The target was a bacterial DUF1858 domain-containing protein, or possibly one domain of it, and the binder was a 92-residue minibinder.

Target sequence: MEFSGDTTLKEVMENEKSKAIMEKHIPGCSNSPMLKMGYSMSLELIASLPQAGISAETYQAILDDLSKL

Starting binder: SNNLSREEIIRIARKFLDKKIKEILELVVSLPEPEEEEISKEKVEKIFDEMYDFVADVRREAKGDEQIRKAIDMRKEQIDDFRERVEEYKRQ

The site took in helical target residues, including M34, M37 and L45, and loop residues, including D6, S40, M41 and L49. The binder faced it with helices 1 and 3. All structures and binding changes here were computed, not measured. Each design was compared with its parent, the best design up to that point.

Consider L25R, in helix 1 of the binder. Predicted affinity fell far below the parent's. The leucine had nestled against the target's M37, M41 and L49, whereas the arginine variant could not be placed reliably. Burying a charge among those greasy side chains was probably too costly.

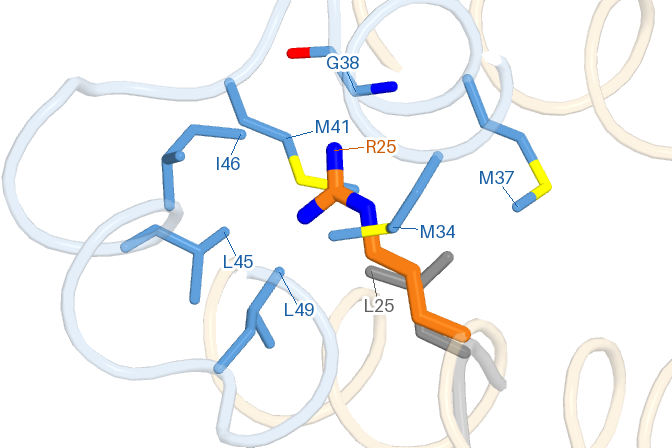
L25R, laid onto the parent's pose near the target's M37, M41 and L49, with the old side chain gray, the new one orange and target residues blue. These views use one predicted model apiece and draw its polar contacts as dashes; the text counts only contacts that most of the models share.

The next change was K15A with R85A, and the predicted hold on the target loosened. Binder position 15, in helix 1, had no lasting contact either way. In helix 3, R85 had hydrogen-bonded to the backbone of the target's K36 and leaned on M37 and Y39; alanine kept only M37. The binder's I21 also lost the target's L45, and its D81 lost a hydrogen bond to S40. These losses may have mattered, but neither mutation was tested alone.

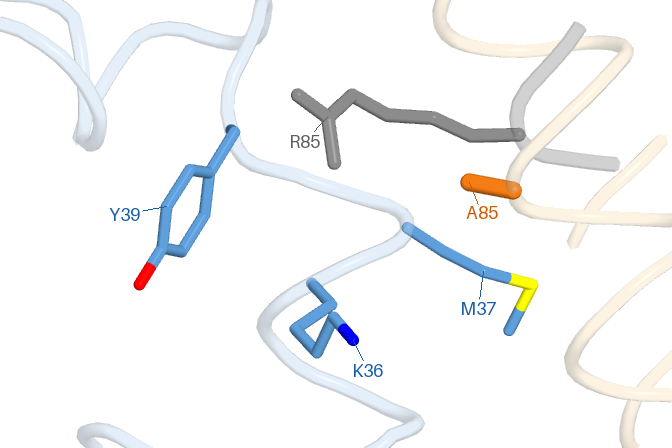
R85A beside the target's K36, M37 and Y39.

Once M74K and Q78E were in helix 3, expected affinity was lower. Neither residue at 74 steadily touched the target, and glutamate at 78 rested against the target's S40 as glutamine had. The binder's I21 again lost L45, and D81 its bond to S40. A new negative charge near the target's acidic E11 may have been unwelcome, though M74K could also have contributed.

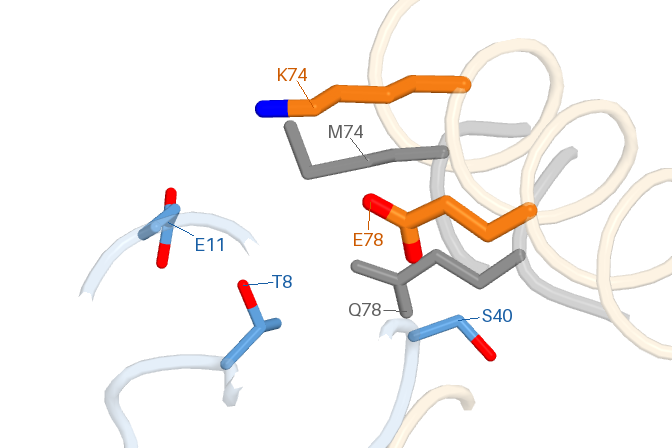
Q78E and M74K with the target's T8, E11 and S40.

Against the target, the E23K design was predicted to perform about on par with the parent, which stayed in place. This helix 1 position made no sustained contact before or after, which probably explains why it tolerated a charge reversal.

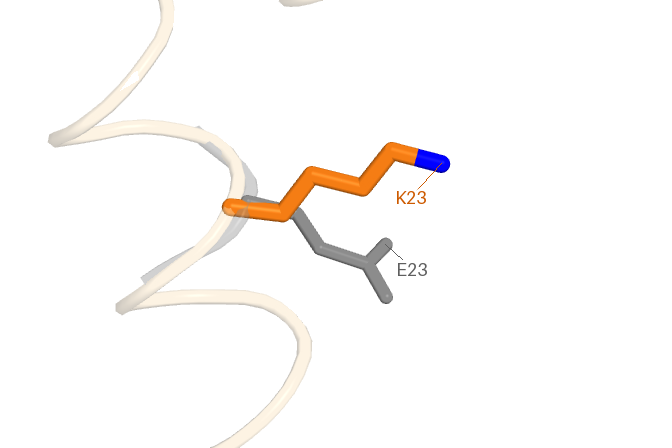
E23K, with no target residue close enough to draw.

Modelled affinity after D81Y and R85N stood far below the parent's. Both helix 3 residues had supplied hydrogen bonds, D81 to the target's S40 and R85 to the K36 backbone, and the variant had no trustworthy bound arrangement. Tyrosine's bulk or asparagine's poor fit for a helix could have been responsible.

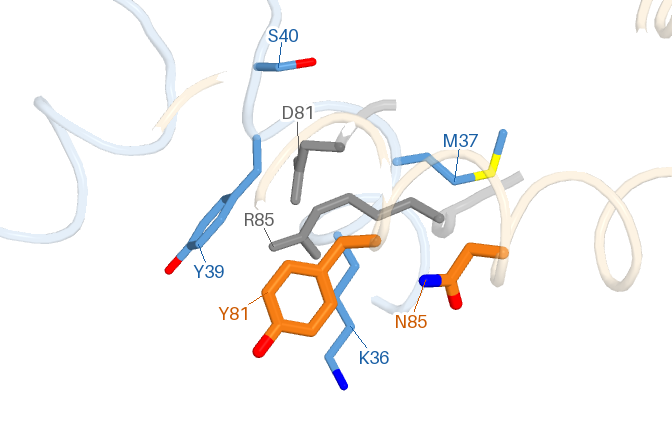
R85N and D81Y with the target's K36, M37, Y39 and S40.

The design with L25I and Y89L was predicted to bind about as well as the parent and was not kept. Isoleucine retained leucine's contacts with the target's M37, M41 and L49 and added M34 and Q51. In helix 3, leucine at 89 kept M37 but gave up tyrosine's contact with P33. A gain may have offset a loss, or both hydrophobic swaps may have been neutral.

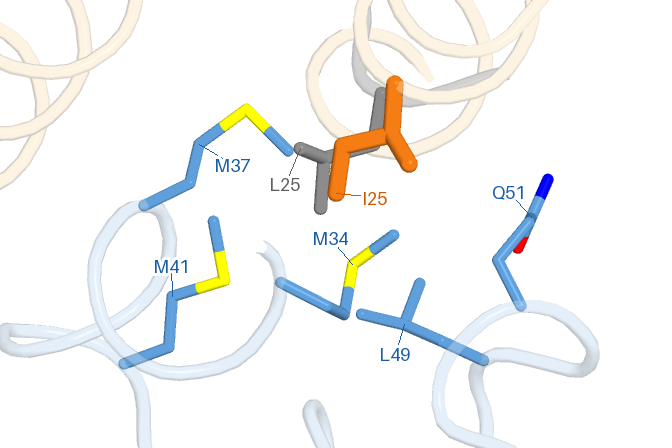
L25I among the target's M34, M37, M41, L49 and Q51.

Take F82G with R85Y, both in helix 3. Computed affinity dropped steeply. F82 had covered the target's M37 and M41, next to R85's bond to the K36 backbone, and no dependable pose emerged without them. Glycine removes a large hydrophobic surface and tends to weaken a helix, but this pair could not establish how much that mattered.

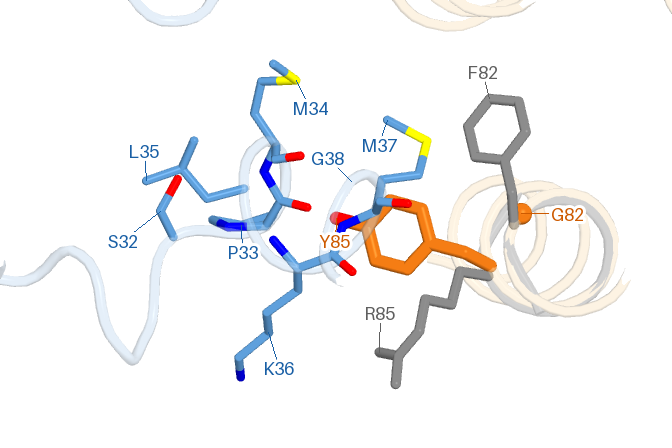
R85Y and F82G, laid onto the parent's pose near the target's P33, M34, K36 and M37.

With R85Y as the only change, the predicted grip was far looser. Arginine's contacts with the target's K36, M37 and Y39 gave way to an uncertain placement. A rigid ring may fit poorly where a flexible chain had lain. Tyrosine was thus damaging enough alone, leaving the cost of F82G unknown.

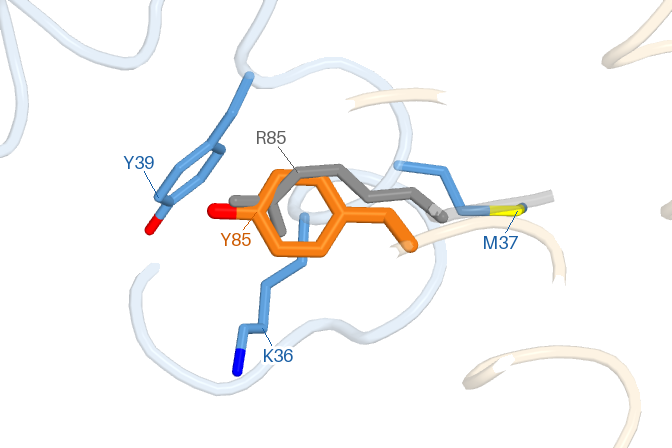
R85Y beside the target's K36, M37 and Y39.

With D18I and V86L installed, predicted affinity was lower. D18, in helix 1, had touched the target's L45, and V86, in helix 3, had touched M37. More hydrophobic bulk might seem to suit both partners, but the complex could not be modelled with confidence. Crowding at 86 was one possible cause.

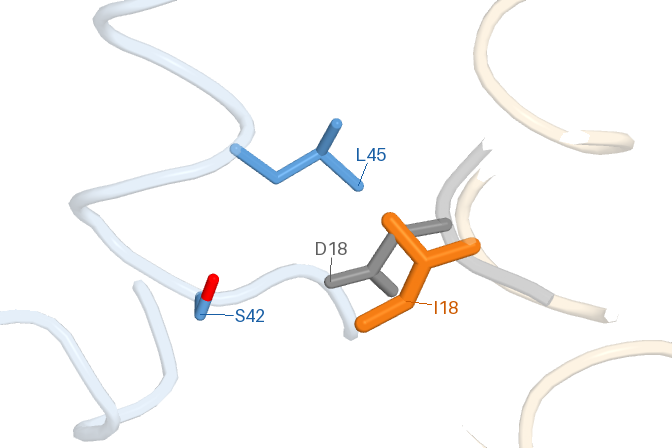
D18I near the target's S42 and L45.

The design carrying D18N and Q78R outperformed the parent in the predictions. Asparagine kept aspartate's contact with the target's L45. Q78 had simply rested on S40, while arginine also formed a salt bridge with the target's D6, hydrogen-bonded to the D6 backbone, touched T8 and made a backbone hydrogen bond to S40. The binder's R75 gained a salt bridge to D6 too. Positive charge beside this acidic loop was a plausible source of the gain, although D18N may have helped. Both mutations went into the new parent.

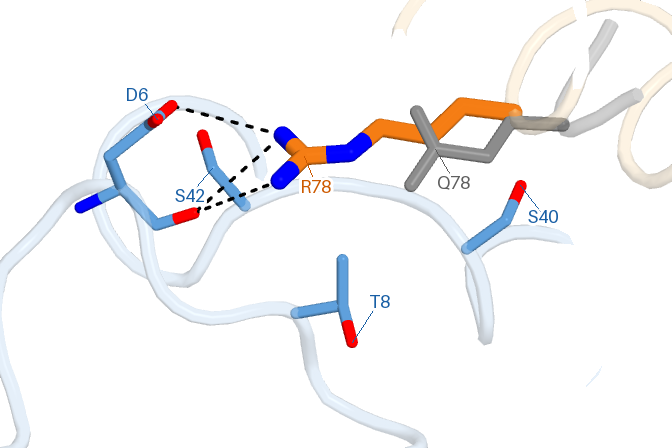
Q78R with the target's D6, T8, S40 and S42.

Expected affinity after R75N stood below that of this parent. The short, neutral asparagine lost the salt bridge to the target's D6 and found no other steady partner. One turn along helix 3, R78 lost its own D6 salt bridge and its contact with T8, suggesting that the arginines had been positioned together.

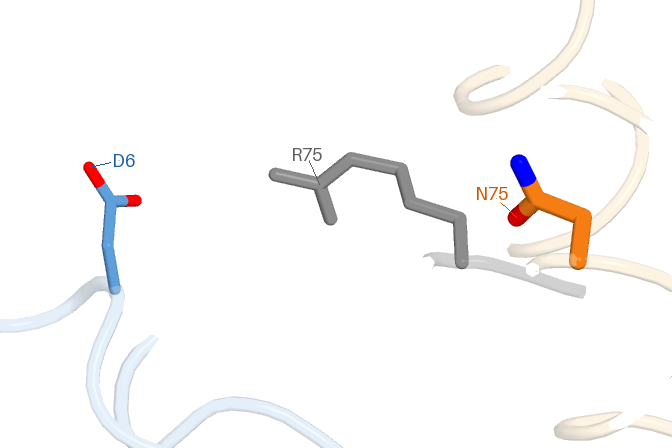
R75N near the target's D6.

The R75Y design was predicted to bind about as well as the parent, which was retained. Yet tyrosine had no steady target contact, and the same links to D6 and T8 disappeared as with asparagine. The contacts did not explain the difference, and the salt bridges were evidently not essential in every design.

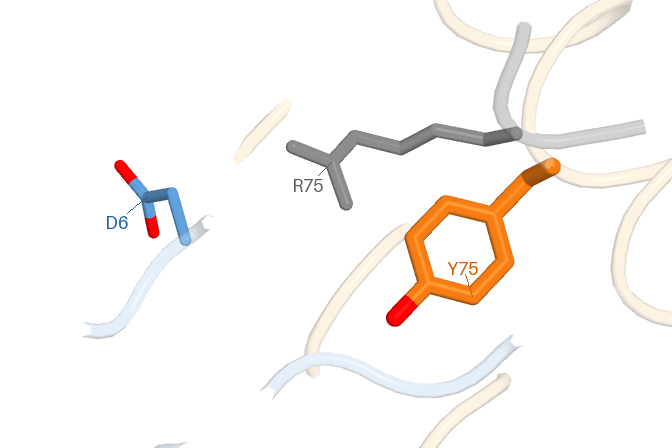
R75Y near the target's D6.

Now consider R85S. It raised predicted affinity and became the parent. Serine kept the target's M37 but surrendered the K36 hydrogen bond and the Y39 contact. The binder's D81 also let go of S40, and V86 largely withdrew from M37. These losses did not account for an improvement. A small residue might have let helix 3 settle differently, but alanine here had fared worse, albeit alongside K15A and in an earlier parent.

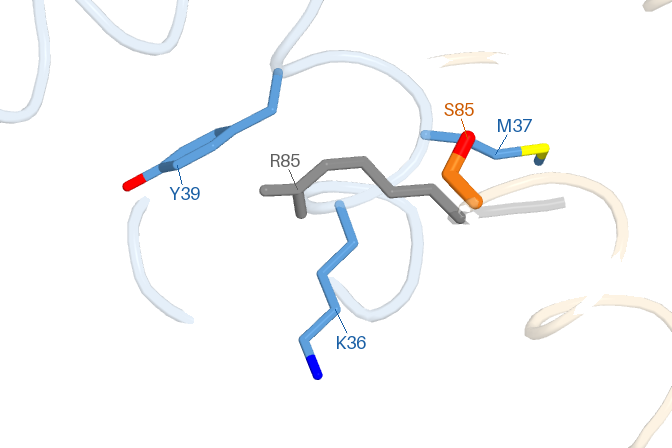
R85S beside the target's K36, M37 and Y39.

Then came R75F, and the modelled hold became much looser. Arginine's salt bridge to the target's D6 was gone, and no convincing pose remained. Phenylalanine offers an aspartate neither charge nor a hydrogen bond donor. Tyrosine's hydroxyl may have made it more acceptable, but it had shown no steady contact and was tried before R85S.

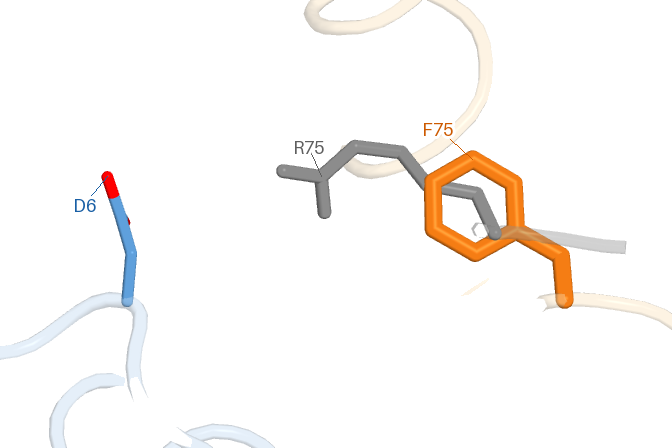
R75F near the target's D6.

Once helix 1 carried I21M and L25K, computed affinity was far lower. I21 had lain against the target's M41 and L45, and L25 against M37 and L49; the variant's position was unresolved. Lysine probably met the same problem as arginine at 25, a charge in a hydrophobic patch, while the effect of I21M remained unknown.

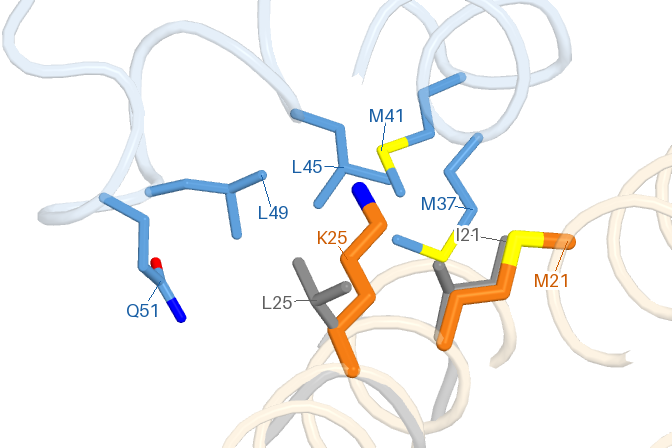
L25K and I21M, laid onto the parent's pose near the target's M37, M41, L45 and L49.

The L25P design performed far worse than the parent in the predictions. Leucine's contacts with the target's M37 and L49 vanished, and the binder shifted. R75 lost its D6 salt bridge, while R78 lost its bond to the D6 backbone and its contact with T8. Proline lacks the backbone hydrogen a helix needs, so it likely distorted helix 1 and unsettled the wider interface.

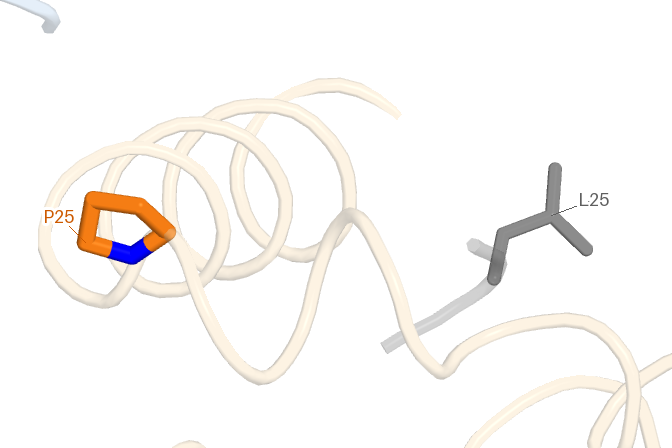
L25P, with the old binder laid onto the new pose and no target residue close enough to draw.

Predicted affinity after R75H and E88L stood far below the parent's. Both helix 3 residues had formed salt bridges, R75 with the target's D6 and E88 with its K36. Mostly neutral histidine and nonpolar leucine are poor substitutes for those charges, and no reliable pose was found. Either mutation could have driven the drop.

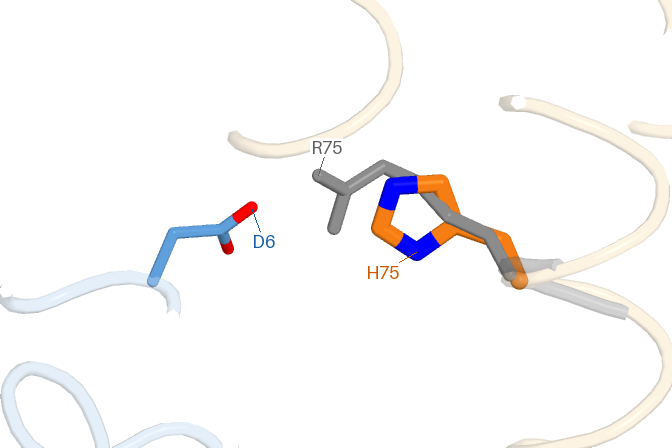
R75H, laid onto the parent's pose near the target's D6.

The V86W design was expected to bind worse. Valine had only grazed the target's M37, and tryptophan made no consistent contact despite its size. The binder's F82 gained a backbone hydrogen bond to S40, which apparently did not compensate. As with leucine earlier, extra bulk at 86 seemed hard to accommodate.

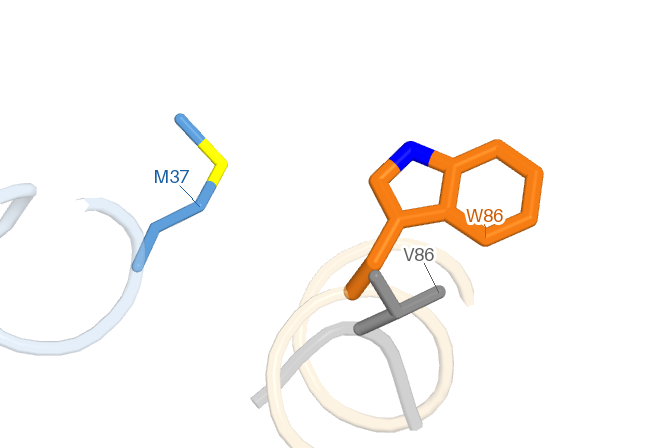
V86W near the target's M37.

Consider L25V with V86A. Predicted affinity rose far above the parent's, and both mutations were kept. Valine preserved leucine's contacts with the target's M37 and L49 and added Q51, while alanine, like the valine it replaced, just brushed M37. Elsewhere, the binder's F82 gained contact with M37 and a backbone hydrogen bond to S40, and Y89 gained P33. Smaller side chains may have let these aromatic rings sit closer, though the credit could not be divided between the mutations.

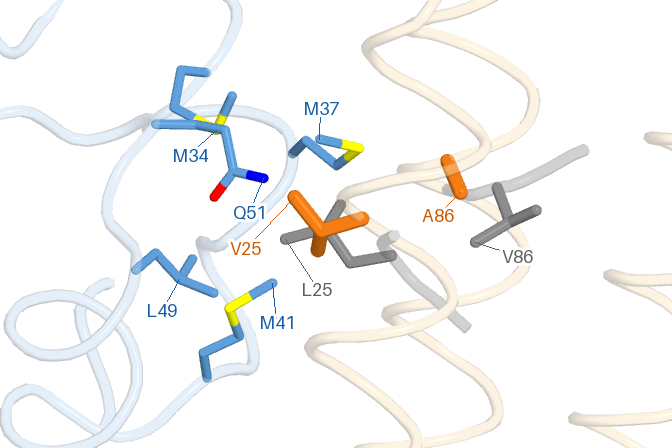
L25V and V86A with the target's M34, M37, M41, L49 and Q51.

That design was the best overall. It carried D18N, L25V, Q78R, R85S and V86A, had a confidently modelled interface, and was predicted to bind far better than the starting binder.

Final binder: SNNLSREEIIRIARKFLNKKIKEIVELVVSLPEPEEEEISKEKVEKIFDEMYDFVADVRREAKGDEQIRKAIDMRKERIDDFRESAEEYKRQ

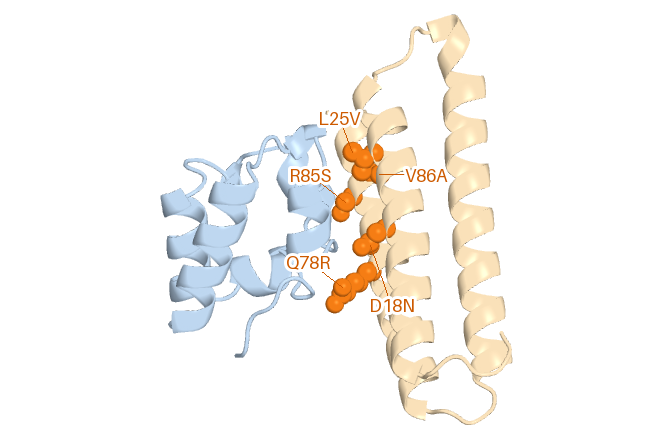
The whole final complex, with the target pale blue, the binder pale orange and the side chains that differ from the start shown as orange spheres.

For this target, the predictions favored hydrophobic cover over its methionine-rich patch. In helix 1, the binder's I21 met M41 and L45, V25 met M37 and L49, and V29 met M34. N18 and K22 also touched L45, with K22 reaching L49 and hydrogen-bonding to S48. From helix 3, F82 covered M37 and M41, and Y89 covered P33 and M37. Several of these positions were never varied alone, so their importance was inferred from contacts.

Beside the target's D6, the predictions favored arginines at binder positions 75 and 78, although tyrosine at 75 was tolerated in one parent. Position 25 did best with a compact, branched hydrophobic residue, and the best design paired it with serine at 85 and alanine at 86. The choices that accompanied weaker predicted binding, and so looked worth avoiding, were a positive charge or proline at 25, phenylalanine or asparagine at 75, tyrosine at 85, bulk at 86 and, less certainly, an acid at 78.